Binder variants against a KTSC domain-containing protein

The target was a KTSC domain-containing protein from Candidatus Thermoplasmatota.

Target sequence: MKNTHEHIWVWVQDSLLYKAVYRLKDCSFIVYNDQDEVILRYTGVTPEQLEQLQRMFVRIGAKQLPNQAAPFTYL

Starting minibinder, 76 residues: SLELILKVVLRLFQKYRPADILSRKKVFEILDDVYKEFGPGIKRVVDRTKKDFTGPSITFIEFLEFFGDRAADIFQ

A model of the two together, with the target as the first chain:
């Protein structure tokens, strides 16, 4: 089965847990609130923009979850 | 703190898309709006970002990284 790589970041805002998910397969960037409702959806986020998102999220203190972040070389 | 910065970043994601191109004028307007909305806790980051910004334009995703780098340097 084809392995789909995701990049997941979590953070707390106003005591509520938020999650951002990037899926390489469809280049989507989606942010969920604490009730797993979508509050932001982009499509067409390129791998170059993903690298910028990753650097920004890590720099400002969001927690990147381990399994889906490991390889960024897909294909 | 960096929690405040994440609040700012999320607010800006609700207004702009990653590939949007922001003029220098628009960047400074955004930074002024951020200061107005989030108050003195963000002032050092806003001021440093204005000081360091040199281009005529920037994509939104590049701006977020630029802003976030200044925030991290200030708050560690």
């Amino acid at each position: 089965m084809k392995n789909t790589h995701e990049h997941i970041w979590v953070w707390v805002q106003d005591s509520l847990l938020y999650k951002a998910v990037y899926r390489l397969k469809d280049c989507s960037f989606i942010v969920y609130n604490d009730q797993d409702e979508v509050i932001l959806r982009y499509t067409g986020v390129t791998p170059e923009q993903l690298e910028q998102l990753q650097r920004m999220f890590v720099r400002i203190g969001a927690k990147q979850l381990p399994n889906q972040a490991a390889p960024f070389t897909y294909l | 703190s960096l929690e405040l910065i994440l609040k700012v970043v999320l607010r800006l994601f609700q207004k702009y898309r990653p590939a949007d191109i922001l003029s220098r004028k628009k960047v400074f307007e955004i930074l002024d709006d951020v200061y107005k909305e989030f108050g003195p806790g963000i002032k050092r980051v806003v001021d440093r970002t204005k000081k360091d910004f040199t281009g005529p334009s920037i994509t939104f995703i590049e701006f977020l990284e630029f802003f976030g780098d200044r925030a991290a340097d200030i708050f560690q």

All structures and binding effects described here were predicted by computation, and none was measured in an experiment.

The first mutant carried Y16M, in a binder loop. The starting design had no reliable pose, so no contacts could be assigned to Y16. Predicted binding was essentially unchanged. The mutant could not be placed with confidence either, and the starting design remained the running best.

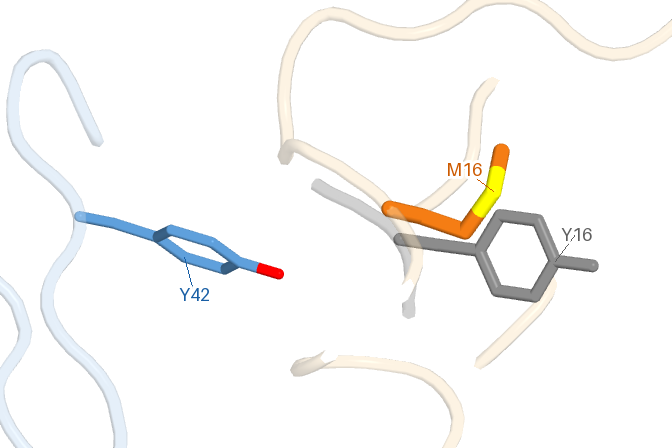
Y16M beside target Y42, with the old side chain in gray, the new one in orange and the target in blue. In every panel, a dashed line is a polar contact in that particular model; the description keeps to bonds found in a majority of the models.

E3N/E62G replaced glutamates in binder helices 1 and 4, whose contacts were likewise unknown. Predicted binding improved, and this became the running best. In the pose that emerged, N3 packed against target Q13 and hydrogen-bonded to target D14, including its backbone, while G62 only grazed target Q52. A neutral amide plausibly suited the acidic D14 better than a carboxylate did, although the two changes were not separated.

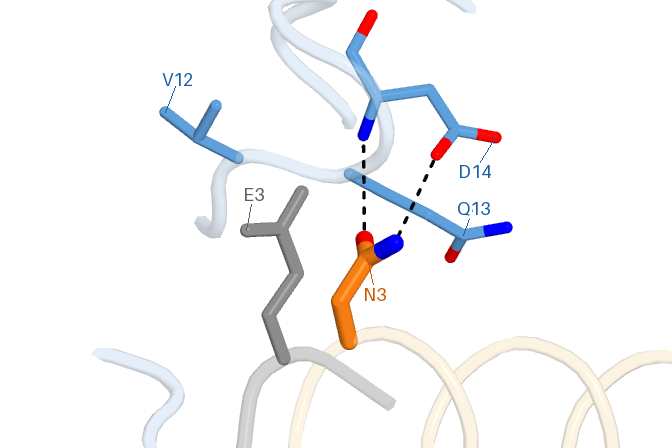
E3N with target V12, Q13 and D14.

L6V/L10M altered two helix 1 leucines: L6 lay against target W11 and I60, and L10 against target W11 and V31. Predicted binding stayed about level, and neither change was kept. Both new residues retained those partners, with V6 adding target Q13 and M10 adding target L40. This largely nonpolar patch seemed to tolerate some reshaping of the hydrophobic side chains covering it.

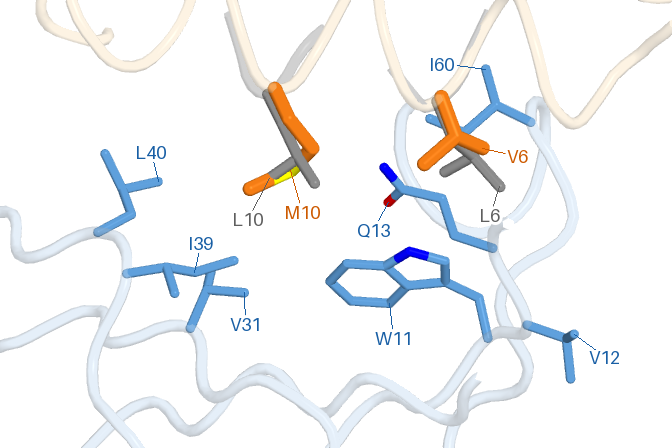
L6V and L10M among target W11, Q13, V31, L40 and I60.

In V9F/E65D, the helix 1 valine had contacted target M56, and the helix 4 glutamate had packed against target R55 and formed a salt bridge with it. The mutant underperformed the running best in silico and had no dependable pose. The ring may have crowded M56, or the shorter acid may have fitted R55 less well.

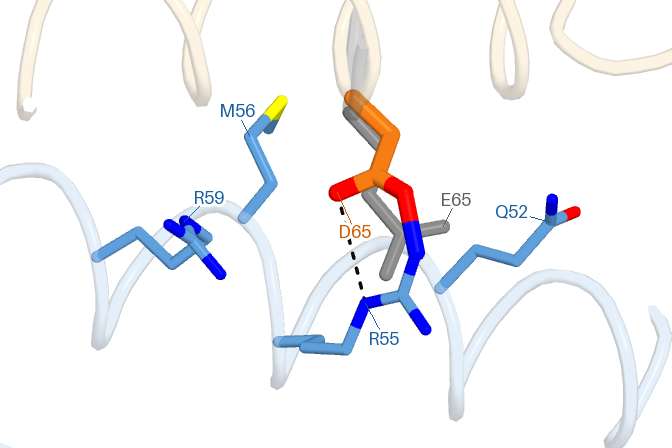
E65D near target Q52, R55, M56 and R59.

N3E/R17I put glutamate back in place of the asparagine that engaged target Q13 and D14, and replaced a loop arginine that skimmed target R41, Y42 and T43. Predicted binding was reduced, and the pose became uncertain. Repulsion between E3 and target D14 was a reasonable explanation, but I17 could also have contributed.

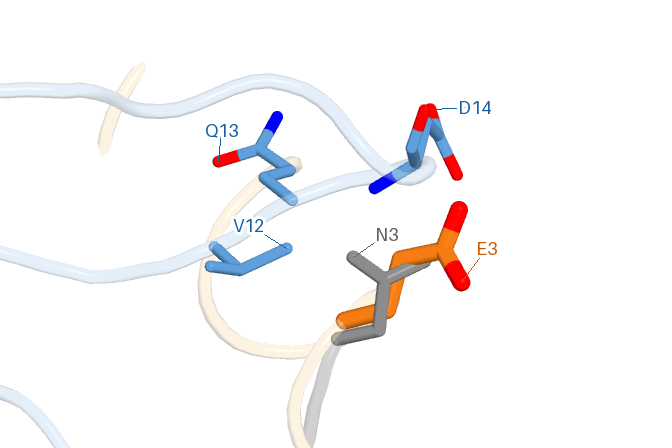
N3E laid onto the earlier design's pose, with target V12, Q13 and D14.

L10T/D73W changed the leucine resting on target W11 and V31, along with a helix 4 aspartate paired with target R59. This mutant underperformed in silico and could not be reliably positioned. Threonine offers less nonpolar surface and tryptophan cannot form a salt bridge, so either change might have been responsible.

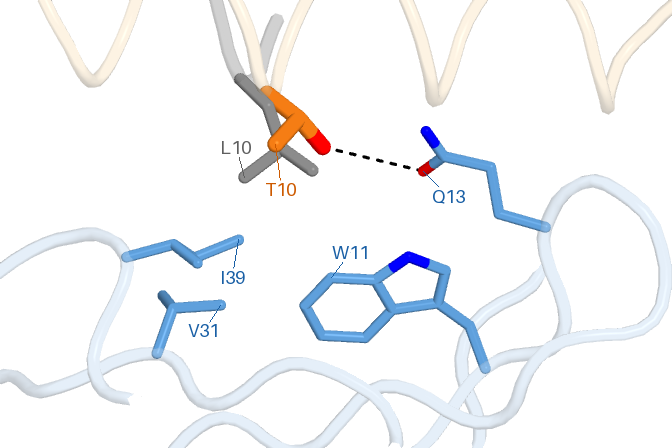
L10T with target W11, Q13, V31 and I39.

Next came F13D/I61Y. F13, in helix 1, sat among target F29, L40, Y42, L53 and M56 and made a backbone hydrogen bond to Y42, while I61, in helix 4, met target Q49, Q52 and L53. Predicted binding was greatly reduced, with no trustworthy pose. Burying a charge in a hydrophobic pocket would probably be costly, and the larger tyrosine may have added a steric problem.

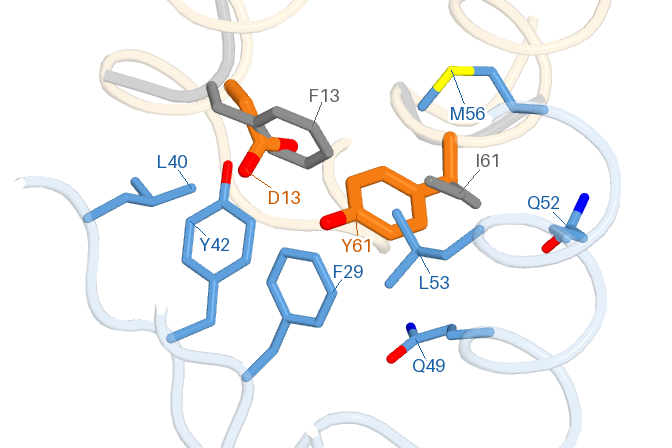
F13D and I61Y laid onto the earlier design's pose, with target F29, L40, Y42, Q49, Q52, L53 and M56.

L6F/G68K replaced the leucine against target W11 and I60 and a helix 4 glycine in faint contact with that same I60. The mutant underperformed by a wide margin in silico, and its placement was unresolved. Both changes added bulk near target I60, which suggested crowding without showing which mattered more.

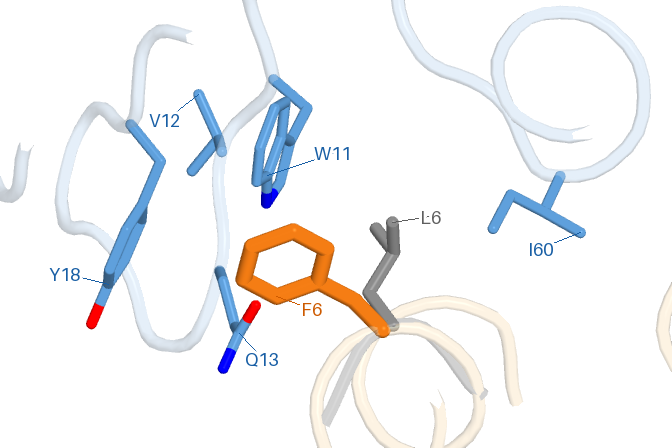
L6F laid onto the earlier design's pose, near target W11, Q13, Y18 and I60.

E65L changed only the glutamate that lay along target R55 and paired with its charge. Predicted binding was reduced, and no reliable pose was found. Leucine supplies packing surface but no charge, so nonpolar contact alone appeared insufficient here.

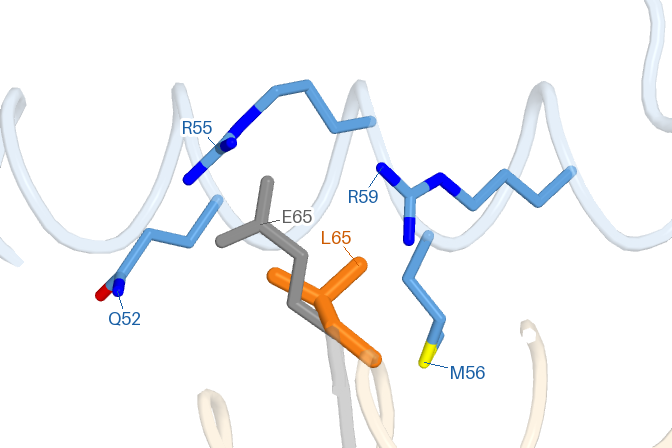
E65L beside target Q52, R55, M56 and R59.

E65G removed the side chain of the same partner of target R55. It underperformed in silico, again without a settled pose. Together with the leucine result, this pointed to a role for the salt bridge, though glycine may also have loosened helix 4. The running best was still E3N/E62G.

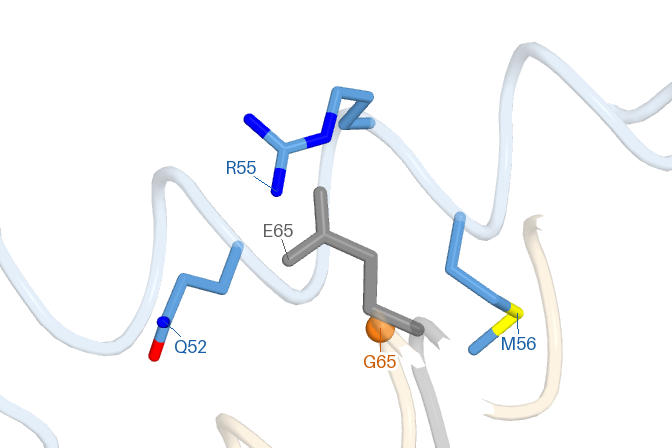
E65G beside target Q52, R55 and M56.

R17Q/A19G altered two loop residues with only glancing contacts, R17 with target R41, Y42 and T43, and A19 with target Q49. Predicted binding improved greatly, and both changes joined the running best. Q17 packed against target Y42, while G19 still only brushed Q49. Elsewhere, binder F13 gained target F57 and binder L10 lost target V31. Removing a positive charge near target R41, or giving the loop more freedom, may have helped the binder settle, but neither change was tested alone.

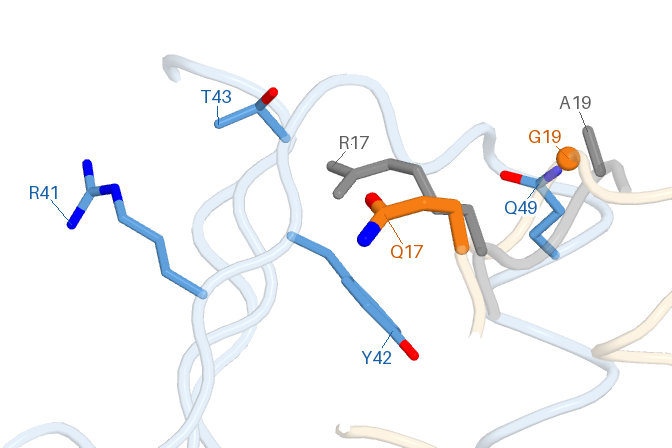
R17Q and A19G with target R41, Y42, T43 and Q49.

N3R exchanged the asparagine that packed against target Q13 and hydrogen-bonded to target D14. The mutant underperformed the new running best in silico. R3 made only a marginal contact with target V12, and the hydrogen bonds were gone. Despite its opposite charge, arginine formed no salt bridge with D14, which suggested that the site favored the geometry of a short amide.

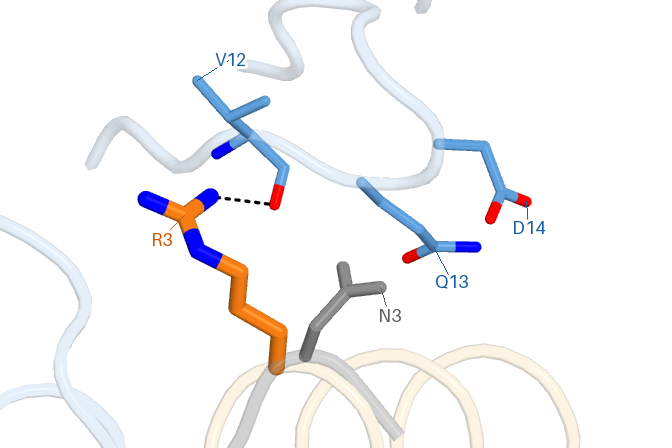
N3R near target V12, Q13 and D14.

Q14F replaced a helix 1 glutamine that lightly touched target I39 and L40. Predicted binding was about the same, so the change was not carried forward. F14 packed against both residues, and binder K7 picked up a contact with target D14. The added contacts did not explain the flat result.

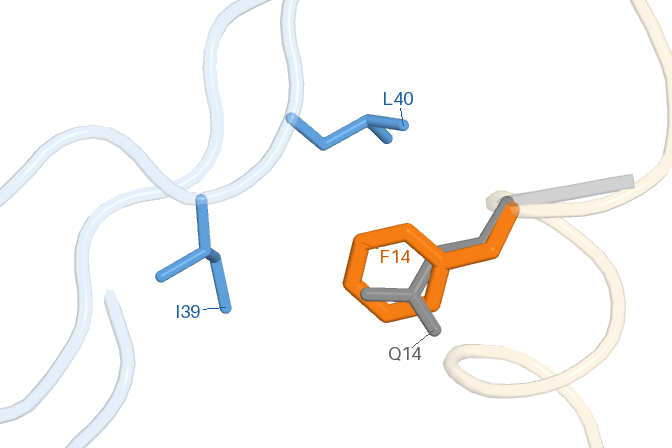
Q14F against target I39 and L40.

F13M changed the ring now surrounded by target F29, L40, Y42, L53 and F57. The mutant strongly outperformed the running best in silico and took its place. M13 lost L53 but kept the other partners and the backbone hydrogen bond to Y42. Along helix 1, L6 gained packing with target F57, K7 with target D14, and L10 with target V31. The flexible methionine probably filled the pocket in a way that let the rest of the helix sit more snugly.

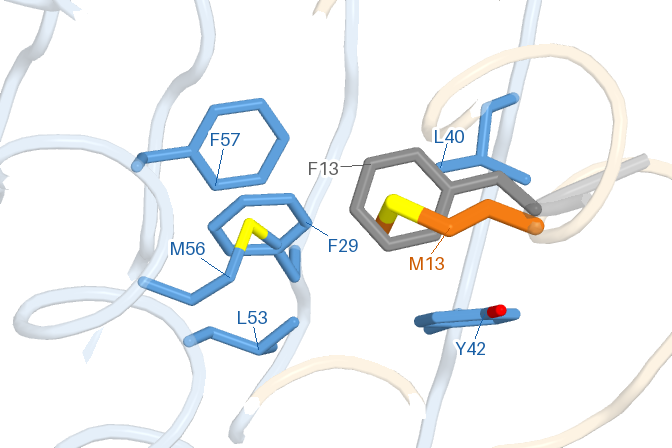
F13M among target F29, L40, Y42, L53, M56 and F57.

I5V/I61A shortened two isoleucines, I5 in helix 1 against target I60, and I61 against target Q52 and L53. Predicted binding was sharply reduced. The binder adopted a different pose, in which V5 scarcely reached target M56 and A61 made a backbone hydrogen bond to target Q52. Hydrophobic bulk at one or both positions may have been needed to hold the earlier arrangement.

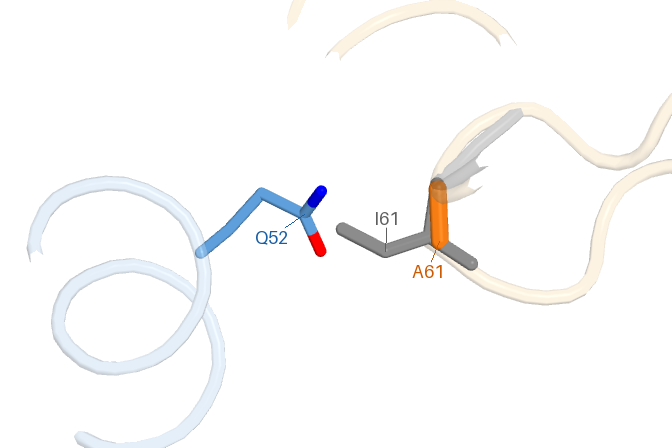
I61A beside target Q52, with the old binder laid onto the new pose.

K7R/I61K replaced the helix 1 lysine that contacted target Q13 and formed a salt bridge with target D14, together with the isoleucine on target Q52 and L53. In silico, the mutant underperformed badly and yielded no reliable pose. Since arginine preserved the charge at position 7, a lysine facing the nonpolar L53 seemed the likelier cause, though this was not isolated.

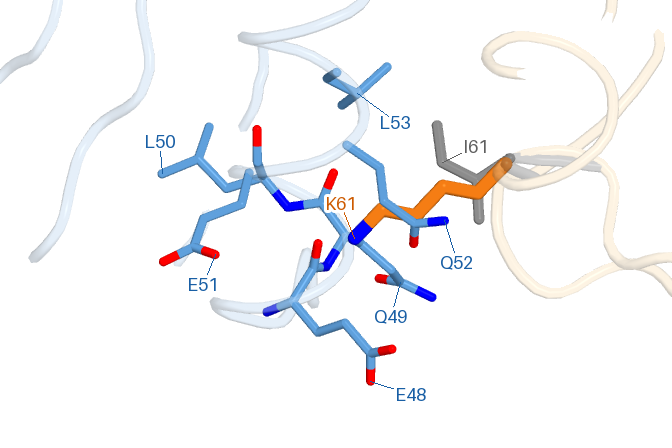
I61K laid onto the earlier design's pose, with target residues E48 through L53.

N3F/L6D changed the hydrogen-bonding partner of target D14 and the leucine covering target W11, F57 and I60. Predicted binding was reduced. F3 only grazed D14, and D6 retained W11 alone. The lost hydrogen bonds and the charge placed on a hydrophobic surface were both plausible causes.

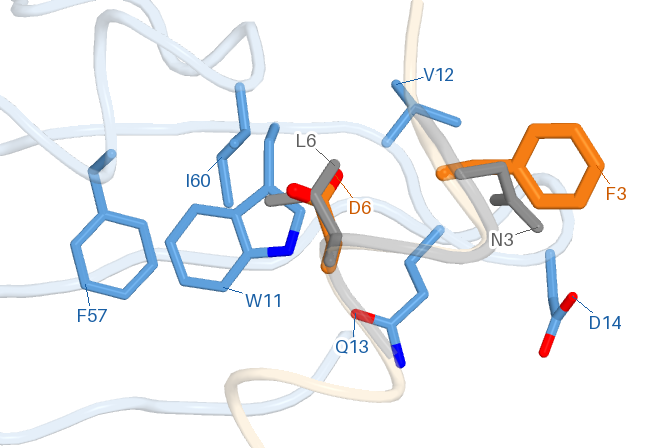
N3F and L6D with target W11, Q13, D14, F57 and I60.

I5E/I61E put glutamates where I5 had met target I60 and I61 had met target Q52 and L53. A large reduction in predicted binding followed. In an altered pose, E5 packed against target M56 and formed a salt bridge with target R59. E61 paired with target R55, and also made packing contact and a backbone hydrogen bond with target Q52. The new charge pairs apparently did not make up for the isoleucines' nonpolar packing.

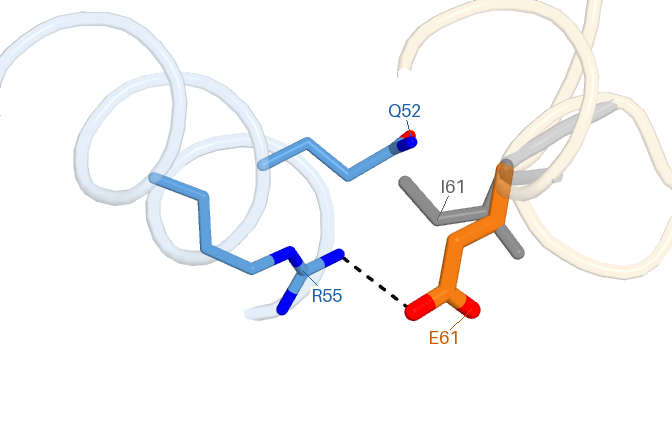
I61E with target Q52 and R55, the old binder laid onto the new pose.

L10F/E65D enlarged the leucine on target V31 and shortened the glutamate on target R55. The mutant underperformed heavily in silico. F10 reached target W11, V31 and F57, while D65 kept the salt bridge to R55 but no longer packed against it. Binder D69 gained a salt bridge to target R55 and lost its backbone hydrogen bond to target R59. Binder K7 also lost packing with target D14, as did binder M13 with target F29. The ring may have displaced helix 1, or the shorter acid may have shifted helix 4.

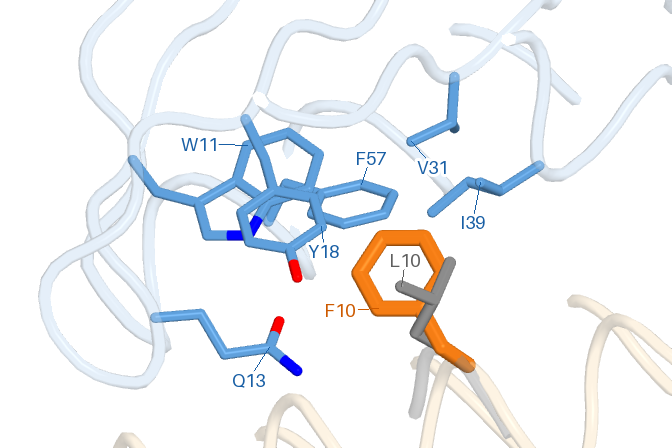
L10F among target W11, Q13, Y18, V31, I39 and F57.

The best design overall was E3N/F13M/R17Q/A19G/E62G, which far outperformed the starting design in silico and had a confidently predicted interface.

Its sequence: SLNLILKVVLRLMQKYQPGDILSRKKVFEILDDVYKEFGPGIKRVVDRTKKDFTGPSITFIGFLEFFGDRAADIFQ

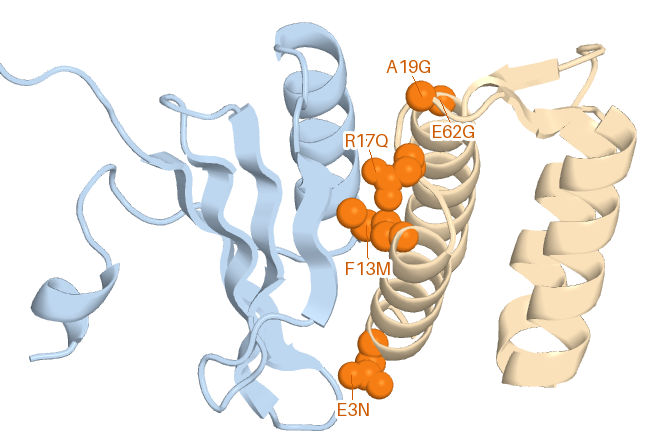
The whole final complex, with the target in pale blue, the binder in pale orange and the side chains that differ from the start as orange spheres.

The predictions favored a binder that covered the target's hydrophobic face with medium-sized nonpolar side chains. On helix 1, M13 occupied the pocket of target F29, L40, Y42 and F57, where methionine was strongly preferred to phenylalanine. Binder L2, I5, L6, V9 and L10 together covered target W11, V31, M56, F57 and I60. On helix 4, I61 lay against target Q52 and L53, and L64 against target M56.

Around this core, the predictions favored well-matched polar groups: a short neutral amide at binder position 3 for target D14, which also paired with binder K7, and glutamate at position 65 for target R55. Binder D69 and D73 supplied acids for target R59. Binder Q14 hydrogen-bonded to the backbone of target I39, and target Y42 was held by the backbones of binder M13 and Y16 and by packing from binder Q17 and P18, in a loop that did best with Q17 and G19 together.

Single changes argued against arginine at binder position 3 and against removing the acid at 65. Paired changes, whose effects could not be apportioned, warned against charges at 5, 6, 13 and 61, aromatic rings at 6, 9, 10 and 61, and trimming 5 and 61 together. Extra contacts or new salt bridges were not in themselves enough to improve predicted binding.